The target is a protein from the Terrabacteria group that contains an integron-associated effector binding domain.

Target sequence: MEKTLFTCELVTKEWKVVGMHITAPFPAGFPDAALQIHHEFWAKRNTIKHAVNRNVLLSPFICNEIVATYFACLEVDNLTSVPEGMMGFSIPATRYAQVSCTNKTIEKGYDVLLNWMHQNGYRQKVFKAFQVEVYDIQETAEEESVKLLIPILEGEG

Starting sequence of the 92-residue minibinder: PAPMKARKLSKEELEALYDLNARMAKDIKKMLASDDEELRKLAEEYKKEYADNEPAFDGEGMTAAEIRAWAQILLVILNSQLEVIKKMIEAA

This is the structural model for those sequences.
């Protein structure tokens, strides 16, 4: 069953991840910084043990008015083995506003998602929270399926 | 990432942001060097001191081990951001 693009929904997600990060000026250094860390990480991802799905790239990130720190990770089922040069951590169970899009429509995806959140009164959670981008990367596909996740405050909606 | 219009910060504003992030990183390092009881006190003080700053942090509802894990993440983020802010100051 195919999913309709630009459909927004509420989800709850919890992850353990292993990956790498980059920090750059924001917004000016993006998407270049994200593409750079995705490329570097993808070449090294097979060193990660216990990966849940090696074709799904998780990019948690935190940004402020001038810089963003952006990760490239795989989900793992445990944190007992972390390759040198990487870090492992847990993203706790969090409610997210989510939209589906593609790697070529991320800006439209965020526009749709933010408007949907505004219309429904969902406010972004900042404490103990990441925004997350989820890329389903298939070697044979021209475009990557992407989900954009913005954490929302408990009790919203 | 959340859409934000780029703000052009003065060198003085960048230096203030650098100093703030450096203080946050120092306080996180102190948490990581502390035993569990002191860690909880420091996490509460951190939340009070830096309530309006990104990255945000509190220890509410967490075990000491979870607080340490999150603090390590924040320290990595803060150190990485300090390096970039320093370069922005030098270019200003």
């Amino acid at each position: 069953m195919e999913k309709t693009l630009f459909t927004c929904e509420l989800v709850t997600k919890e992850w353990k991840v292993v990956g790498m990060h980059i920090t750059a000026p924001f917004p000016a250094g993006f998407p270049d910084a994200a593409l750079q860390i995705h490329h570097e990480f993808w070449a090294k991802r097979n060193t990660i043990k216990h990966a849940v799905n090696r074709n799904v790239l998780l990019s948690p990130f935190i940004c402020n008015e001038i810089v963003a720190t952006y990760f490239a990770c795989l989900e793992v089922d445990n944190l007992t083995s972390v390759p040198e040069g990487m870090m492992g951590f847990s993203i706790p169970a969090t409610r997210y506003a989510q939209v589906s899009c593609t790697n070529k429509t991320i800006e439209k995806g965020y526009d749709v998602l933010l408007n949907w959140m505004h219309q429904n009164g969902y406010r972004q959670k900042v404490f103990k929270a990441f925004q997350v981008e989820v890329y389903d990367i298939q070697e044979t596909a021209e475009e990557e399926s992407v989900k954009l996740l913005i954490p929302i405050l408990e009790g919203e909606g | 990432p959340a859409p934000m219009k780029a703000r052009k910060l003065s060198k003085e504003e960048l230096e203030a942001l650098y100093d703030l992030n450096a203080r946050m990183a120092k306080d996180i390092k102190k948490m990581l060097a502390s035993d569990d009881e002191e860690l909880r006190k420091l996490a509460e003080e951190y939340k009070k001191e830096y309530a309006d700053n990104e990255p945000a942090f509190d220890g509410e509802g967490m075990t000491a081990a979870e607080i340490r894990a999150w603090a390590q993440i924040l320290l990595v983020i803060l150190n990485s951001q300090l390096e970039v802010i320093k370069k922005m100051i030098e270019a200003a």

The site spanned strands bearing target Thr23, Thr69, Phe71, Met87 and Phe89, and loops bearing Phe26, Glu65, Ile66, Phe127, Lys128 and Phe130. The binder met it mainly through its N-terminal loop, its third helix and the loop preceding that helix. All structures and binding effects here were computed, not measured, and may be mistaken.

## Candidate 1

Ala2Pro replaced a binder alanine that only grazed target Phe26, Phe61 and Gln131. The variant was predicted to engage the target more strongly than the starting design and became the parent sequence. Proline rested against target Phe61 and Tyr110, probably adding nonpolar contact while stiffening the loop.

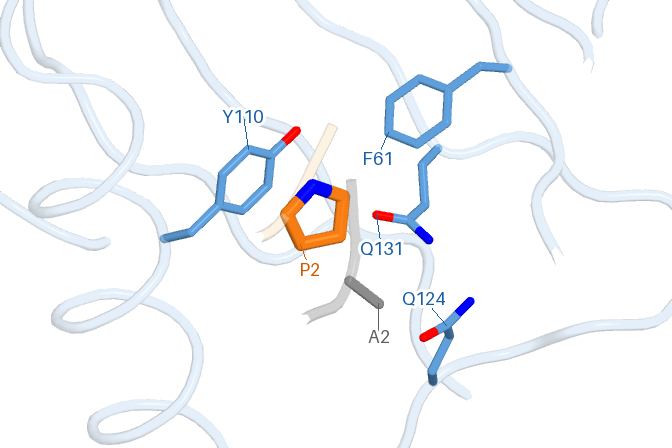
Ala2Pro near target Phe61 and Tyr110, with the old side chain gray, the new one orange and target residues blue. Each close-up shows one of several predicted models, with close polar atoms joined by dashes; the text goes by what most predictions agree on, which may be fewer bonds.

## Candidate 2

Ile73Leu altered a third-helix residue lying against target Met87 and Phe89. The modelled complex was about as stable as before, so the parent sequence stayed. Leucine additionally reached target Phe71 and Phe130, but the wider contact brought no clear benefit here.

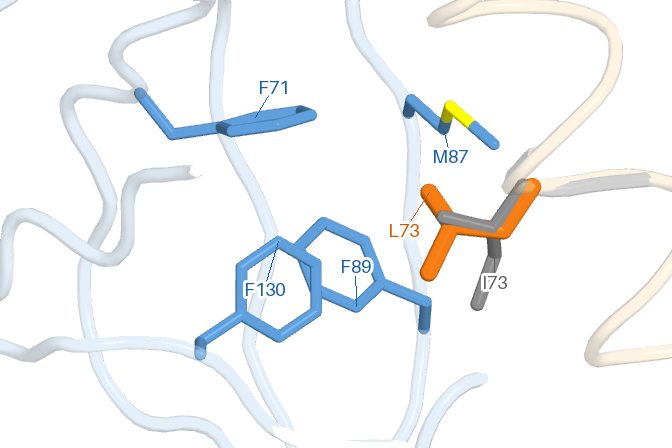
Ile73Leu among target Phe71, Met87, Phe89 and Phe130.

## Candidate 3

Pro1Phe and Ser80Asn replaced a proline touching target Phe26, Phe30, Phe61 and Tyr70, and a third-helix serine hydrogen-bonded to target Thr23. Predicted affinity was lower, and both were dropped. Phenylalanine gained target Pro31, Ala34 and a backbone hydrogen bond to Glu133 but lost Tyr70, while asparagine bonded to target His21 instead. Either larger side chain may have disturbed the fit.

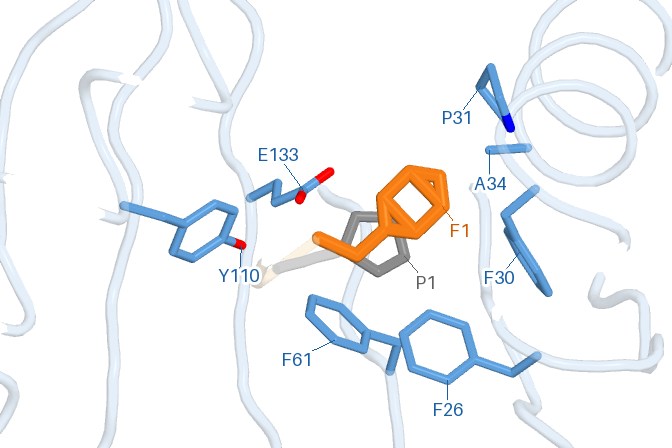
Pro1Phe beside target Phe26, Phe30, Phe61 and Glu133.

## Candidate 4

Leu14Tyr changed a first-helix leucine that skimmed target Ile66. The variant was predicted to bind about as strongly as the parent sequence and was not kept. Tyrosine settled against Ile66, but two binder links to target Lys128 disappeared, possibly offsetting that gain.

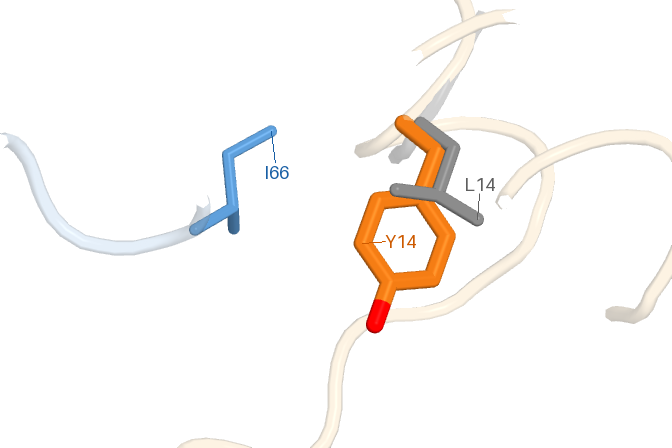
Leu14Tyr next to target Ile66.

## Candidate 5

Ala51Leu, Ala56Gly and Gln81His came together. In the loop before the third helix, Ala51 had grazed target Phe127, and Ala56 had contacted target Val126 and Phe127. On the helix, Gln81 had touched target Thr23 and Val67 and hydrogen-bonded to Thr69.

The complex was computed to be less stable, and the set was rejected. Neither loop position held a steady contact, and histidine retained Val67 and Thr69 but lost Thr23. Any of these changes could have contributed.

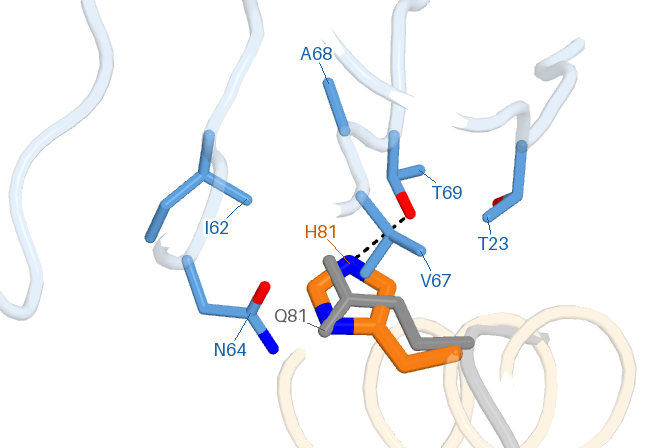
Gln81His near target Thr23, Val67 and Thr69.

## Candidate 6

Pro55Ile replaced a loop proline resting on target Ile62. Predicted affinity was essentially unchanged, and proline stayed. Isoleucine hardly reached Ile62, suggesting that this contact mattered little.

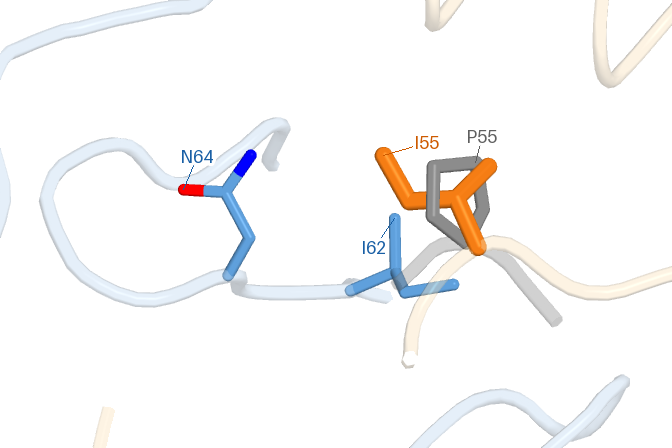
Pro55Ile beside target Ile62 and Asn64.

## Candidate 7

Pro2Phe removed the proline lying against target Phe61 and Tyr110. The variant was predicted to engage the target less strongly than the parent sequence and was discarded. Phenylalanine contacted target Phe26 instead, so its large ring probably did not fit where proline had sat.

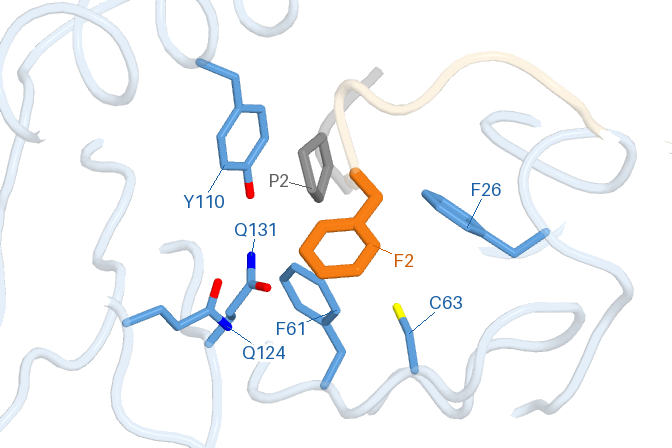
Pro2Phe among target Phe26, Phe61 and Tyr110.

## Candidate 8

Pro2Ala removed the same proline, and Trp70Glu replaced a third-helix tryptophan touching target Pro92, Lys128 and Phe130. The modelled complex was about as stable as before, and neither was retained. Alanine made only glancing contact, while glutamate formed a salt bridge with target Lys128. That pairing may have compensated for lost packing.

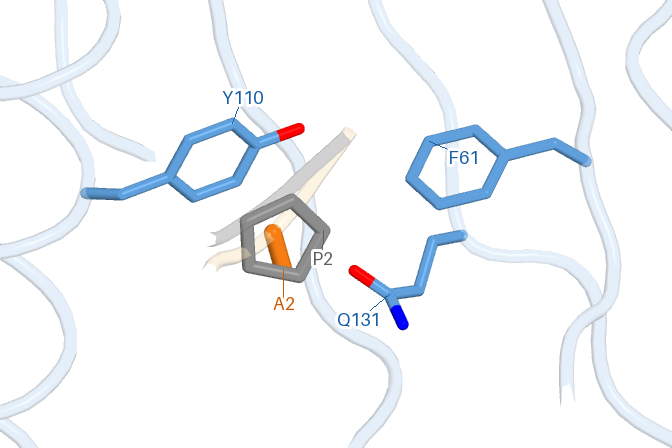
Pro2Ala near target Phe61, Tyr110 and Gln131.

## Candidate 9

Glu60Asn, Ser80Thr and Val84Phe were combined. Binder loop residue Glu60 had made a backbone hydrogen bond to target Lys128. On the third helix, Ser80 had bonded to target Thr23, and Val84 had nestled against target Thr23, Ala24, Pro25 and Val67.

Predicted affinity was far lower, and all three were dropped. Asparagine lost the Lys128 bond, while threonine and phenylalanine kept their predecessors' partners. Crowding by phenylalanine was a plausible cause, though no mutation was isolated.

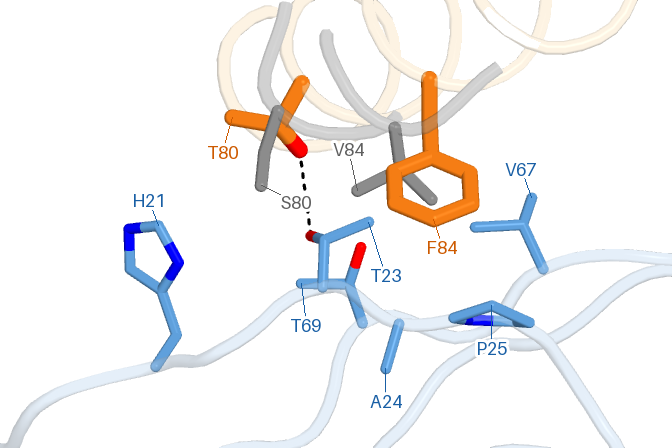
Val84Phe and Ser80Thr near target Thr23, Ala24, Pro25 and Val67.

## Candidate 10

Ala56Gly and Trp70Tyr changed the alanine on target Val126 and Phe127 and the tryptophan on target Pro92, Lys128 and Phe130. The variant was expected to bind about as strongly as the parent sequence, which stayed. Glycine only brushed Lys128 and tyrosine kept just Phe130, suggesting that the lost contacts were dispensable.

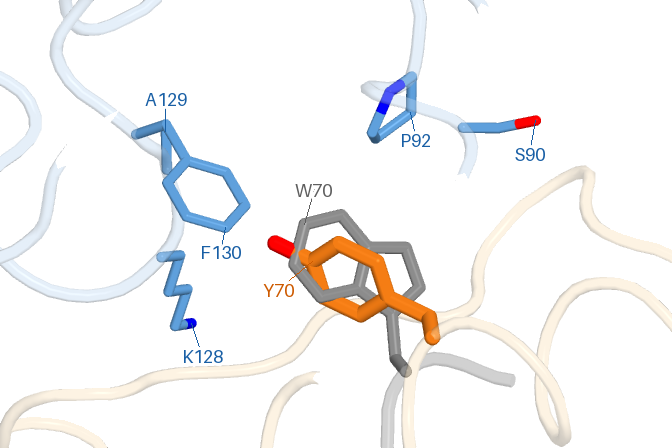
Trp70Tyr beside target Pro92, Lys128 and Phe130.

## Candidate 11

Asn21His altered a first-helix residue with no lasting target contact. Computed stability of the complex stayed about level, and the mutation was left out. Histidine scarcely reached target Asn64 and was probably too peripheral to matter.

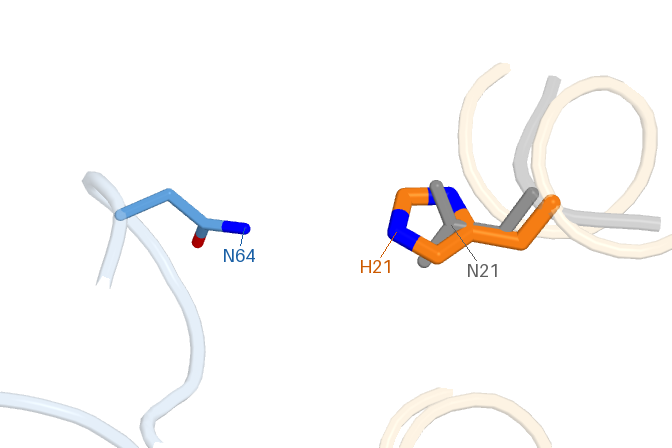
Asn21His near target Asn64.

## Candidate 12

Pro1Met, Leu9His and Ala56Gly changed three loop residues. Proline had contacted target Phe26, Phe30, Phe61 and Tyr70, leucine target Ile66, and alanine target Val126 and Phe127. Predicted affinity was higher, and this became the parent sequence.

Methionine kept all four aromatic partners and added a backbone hydrogen bond to target Glu133. Histidine touched target Glu65 and Ile66 and hydrogen-bonded to the Glu65 backbone, while glycine made only faint contact. The two N-terminal mutations seemed the likelier contributors, but neither was tested alone.

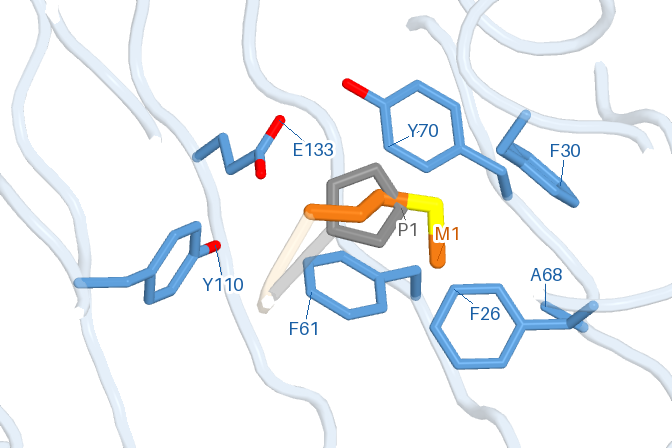
Pro1Met among target Phe26, Phe30, Phe61, Tyr70 and Glu133.

## Candidate 13

Ile73Leu was tried on the new parent sequence, where isoleucine still touched target Met87 and Phe89. The variant was predicted to engage the target more strongly and was carried forward. Leucine again added target Phe71 and Phe130, so its own contacts did not explain the difference from candidate 2. Gains elsewhere, including a hydrogen bond from binder Ser80 to target His21, may have helped.

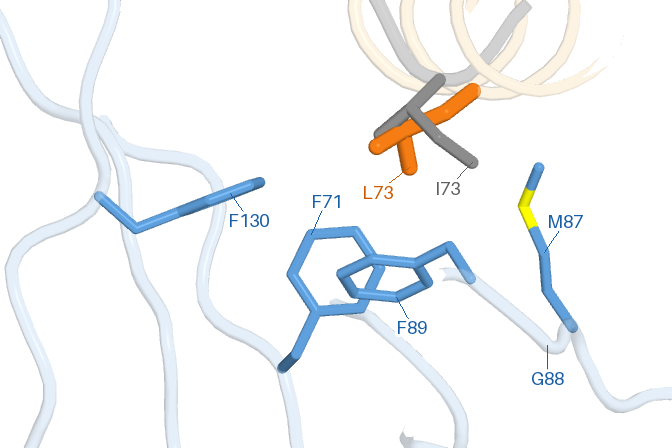
Ile73Leu beside target Phe71, Met87, Phe89 and Phe130.

## Candidate 14

Asp52Lys and Pro55Asn replaced a loop aspartate lying on target Phe127 and a proline that by then only grazed target Ile62. The modelled complex was more stable, and both entered the parent sequence. Lysine merely brushed target Val126, as asparagine did Ile62, but binder Glu54 gained a hydrogen bond to target Asn64. The benefit may have come indirectly from a rearranged loop.

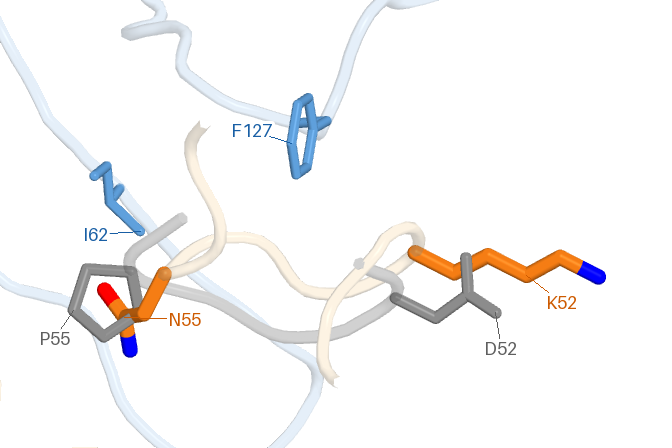
Asp52Lys and Pro55Asn near target Ile62 and Phe127.

## Candidate 15

Met4Leu changed an N-terminal loop residue touching target Phe26, Pro27 and Glu65. Predicted affinity was about the same, and methionine stayed. Leucine kept all three partners, so either nonpolar side chain apparently sufficed.

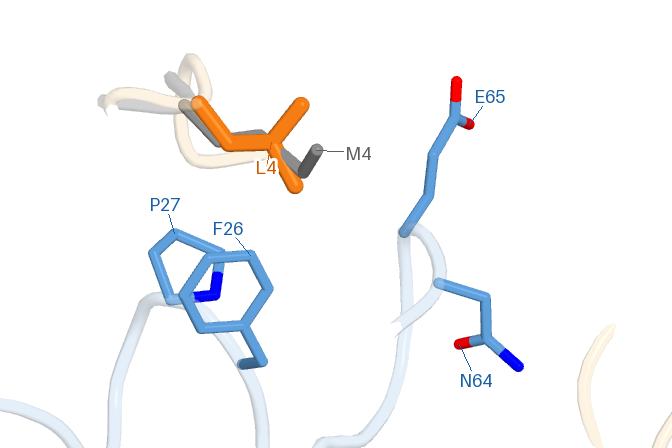
Met4Leu beside target Phe26, Pro27 and Glu65.

## Candidate 16

Ala6Thr, Tyr50Phe and Ile85Val altered a loop alanine grazing target Pro27, a second-helix tyrosine grazing target Phe127 and a third-helix isoleucine resting on target Val67. The variant was predicted to bind about as strongly as the parent sequence and was set aside. All three replacements touched those partners only lightly, consistent with tolerant positions at the rim.

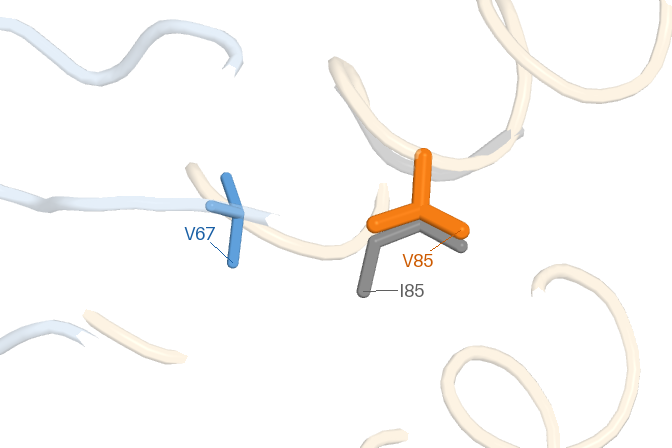
Ile85Val next to target Val67.

## Candidate 17

Ala51Ile enlarged a loop alanine that skimmed target Phe127. The complex was computed to be less stable, so alanine stayed. Isoleucine pressed against Phe127, but binder contacts elsewhere with target Phe26, Ile62 and Leu114 were lost. Bulk here may have shifted the binder, which would also fit the leucine in candidate 5.

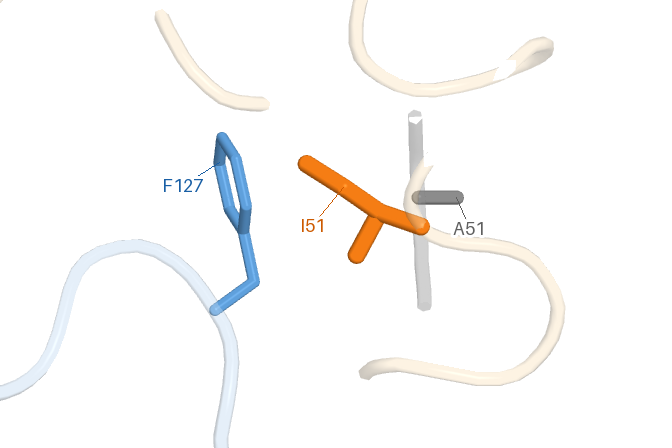
Ala51Ile beside target Phe127.

## The final design and what the predictions favored

Candidate 14 was the best overall, carrying Pro1Met, Ala2Pro, Leu9His, Asp52Lys, Pro55Asn, Ala56Gly and Ile73Leu. It was predicted to bind far better than the starting design, with a confidently modelled interface.

Final sequence: MPPMKARKHSKEELEALYDLNARMAKDIKKMLASDDEELRKLAEEYKKEYAKNENGFDGEGMTAAEIRAWAQLLLVILNSQLEVIKKMIEAA

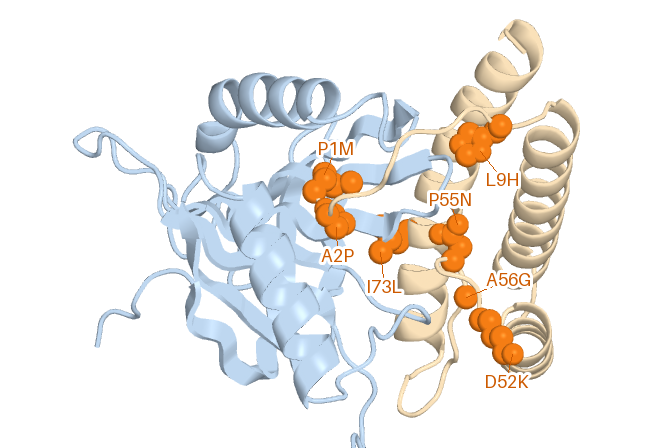
The final complex, with the target pale blue, the binder pale orange and side chains that differ from the start as orange spheres.

The predictions favored a nonpolar binder N terminus against the target's aromatic residues. Compact proline suited position 2, and methionine or leucine suited position 4. Binder Met1 and His9, which combined packing with hydrogen bonds, were supported only as part of a group.

On the third helix, the favored design placed Leu73 and Ile77 against the hydrophobic surface around target Phe71 and Phe130, although leucine's advantage depended on the surrounding sequence. It kept polar Ser80 and Gln81 to hydrogen-bond with target Thr23 and Thr69, and small, nonpolar Val84 beside target Pro25. Binder positions 55, 56 and 70 appeared more permissive, and the salt bridge from binder Asp58 to target Lys128 could be lost without a net predicted penalty.

The predictions disfavored phenylalanine at binder position 2 and bulk at 51. Larger side chains at 80, 81 and 84 also looked risky, though they were tested only in combinations.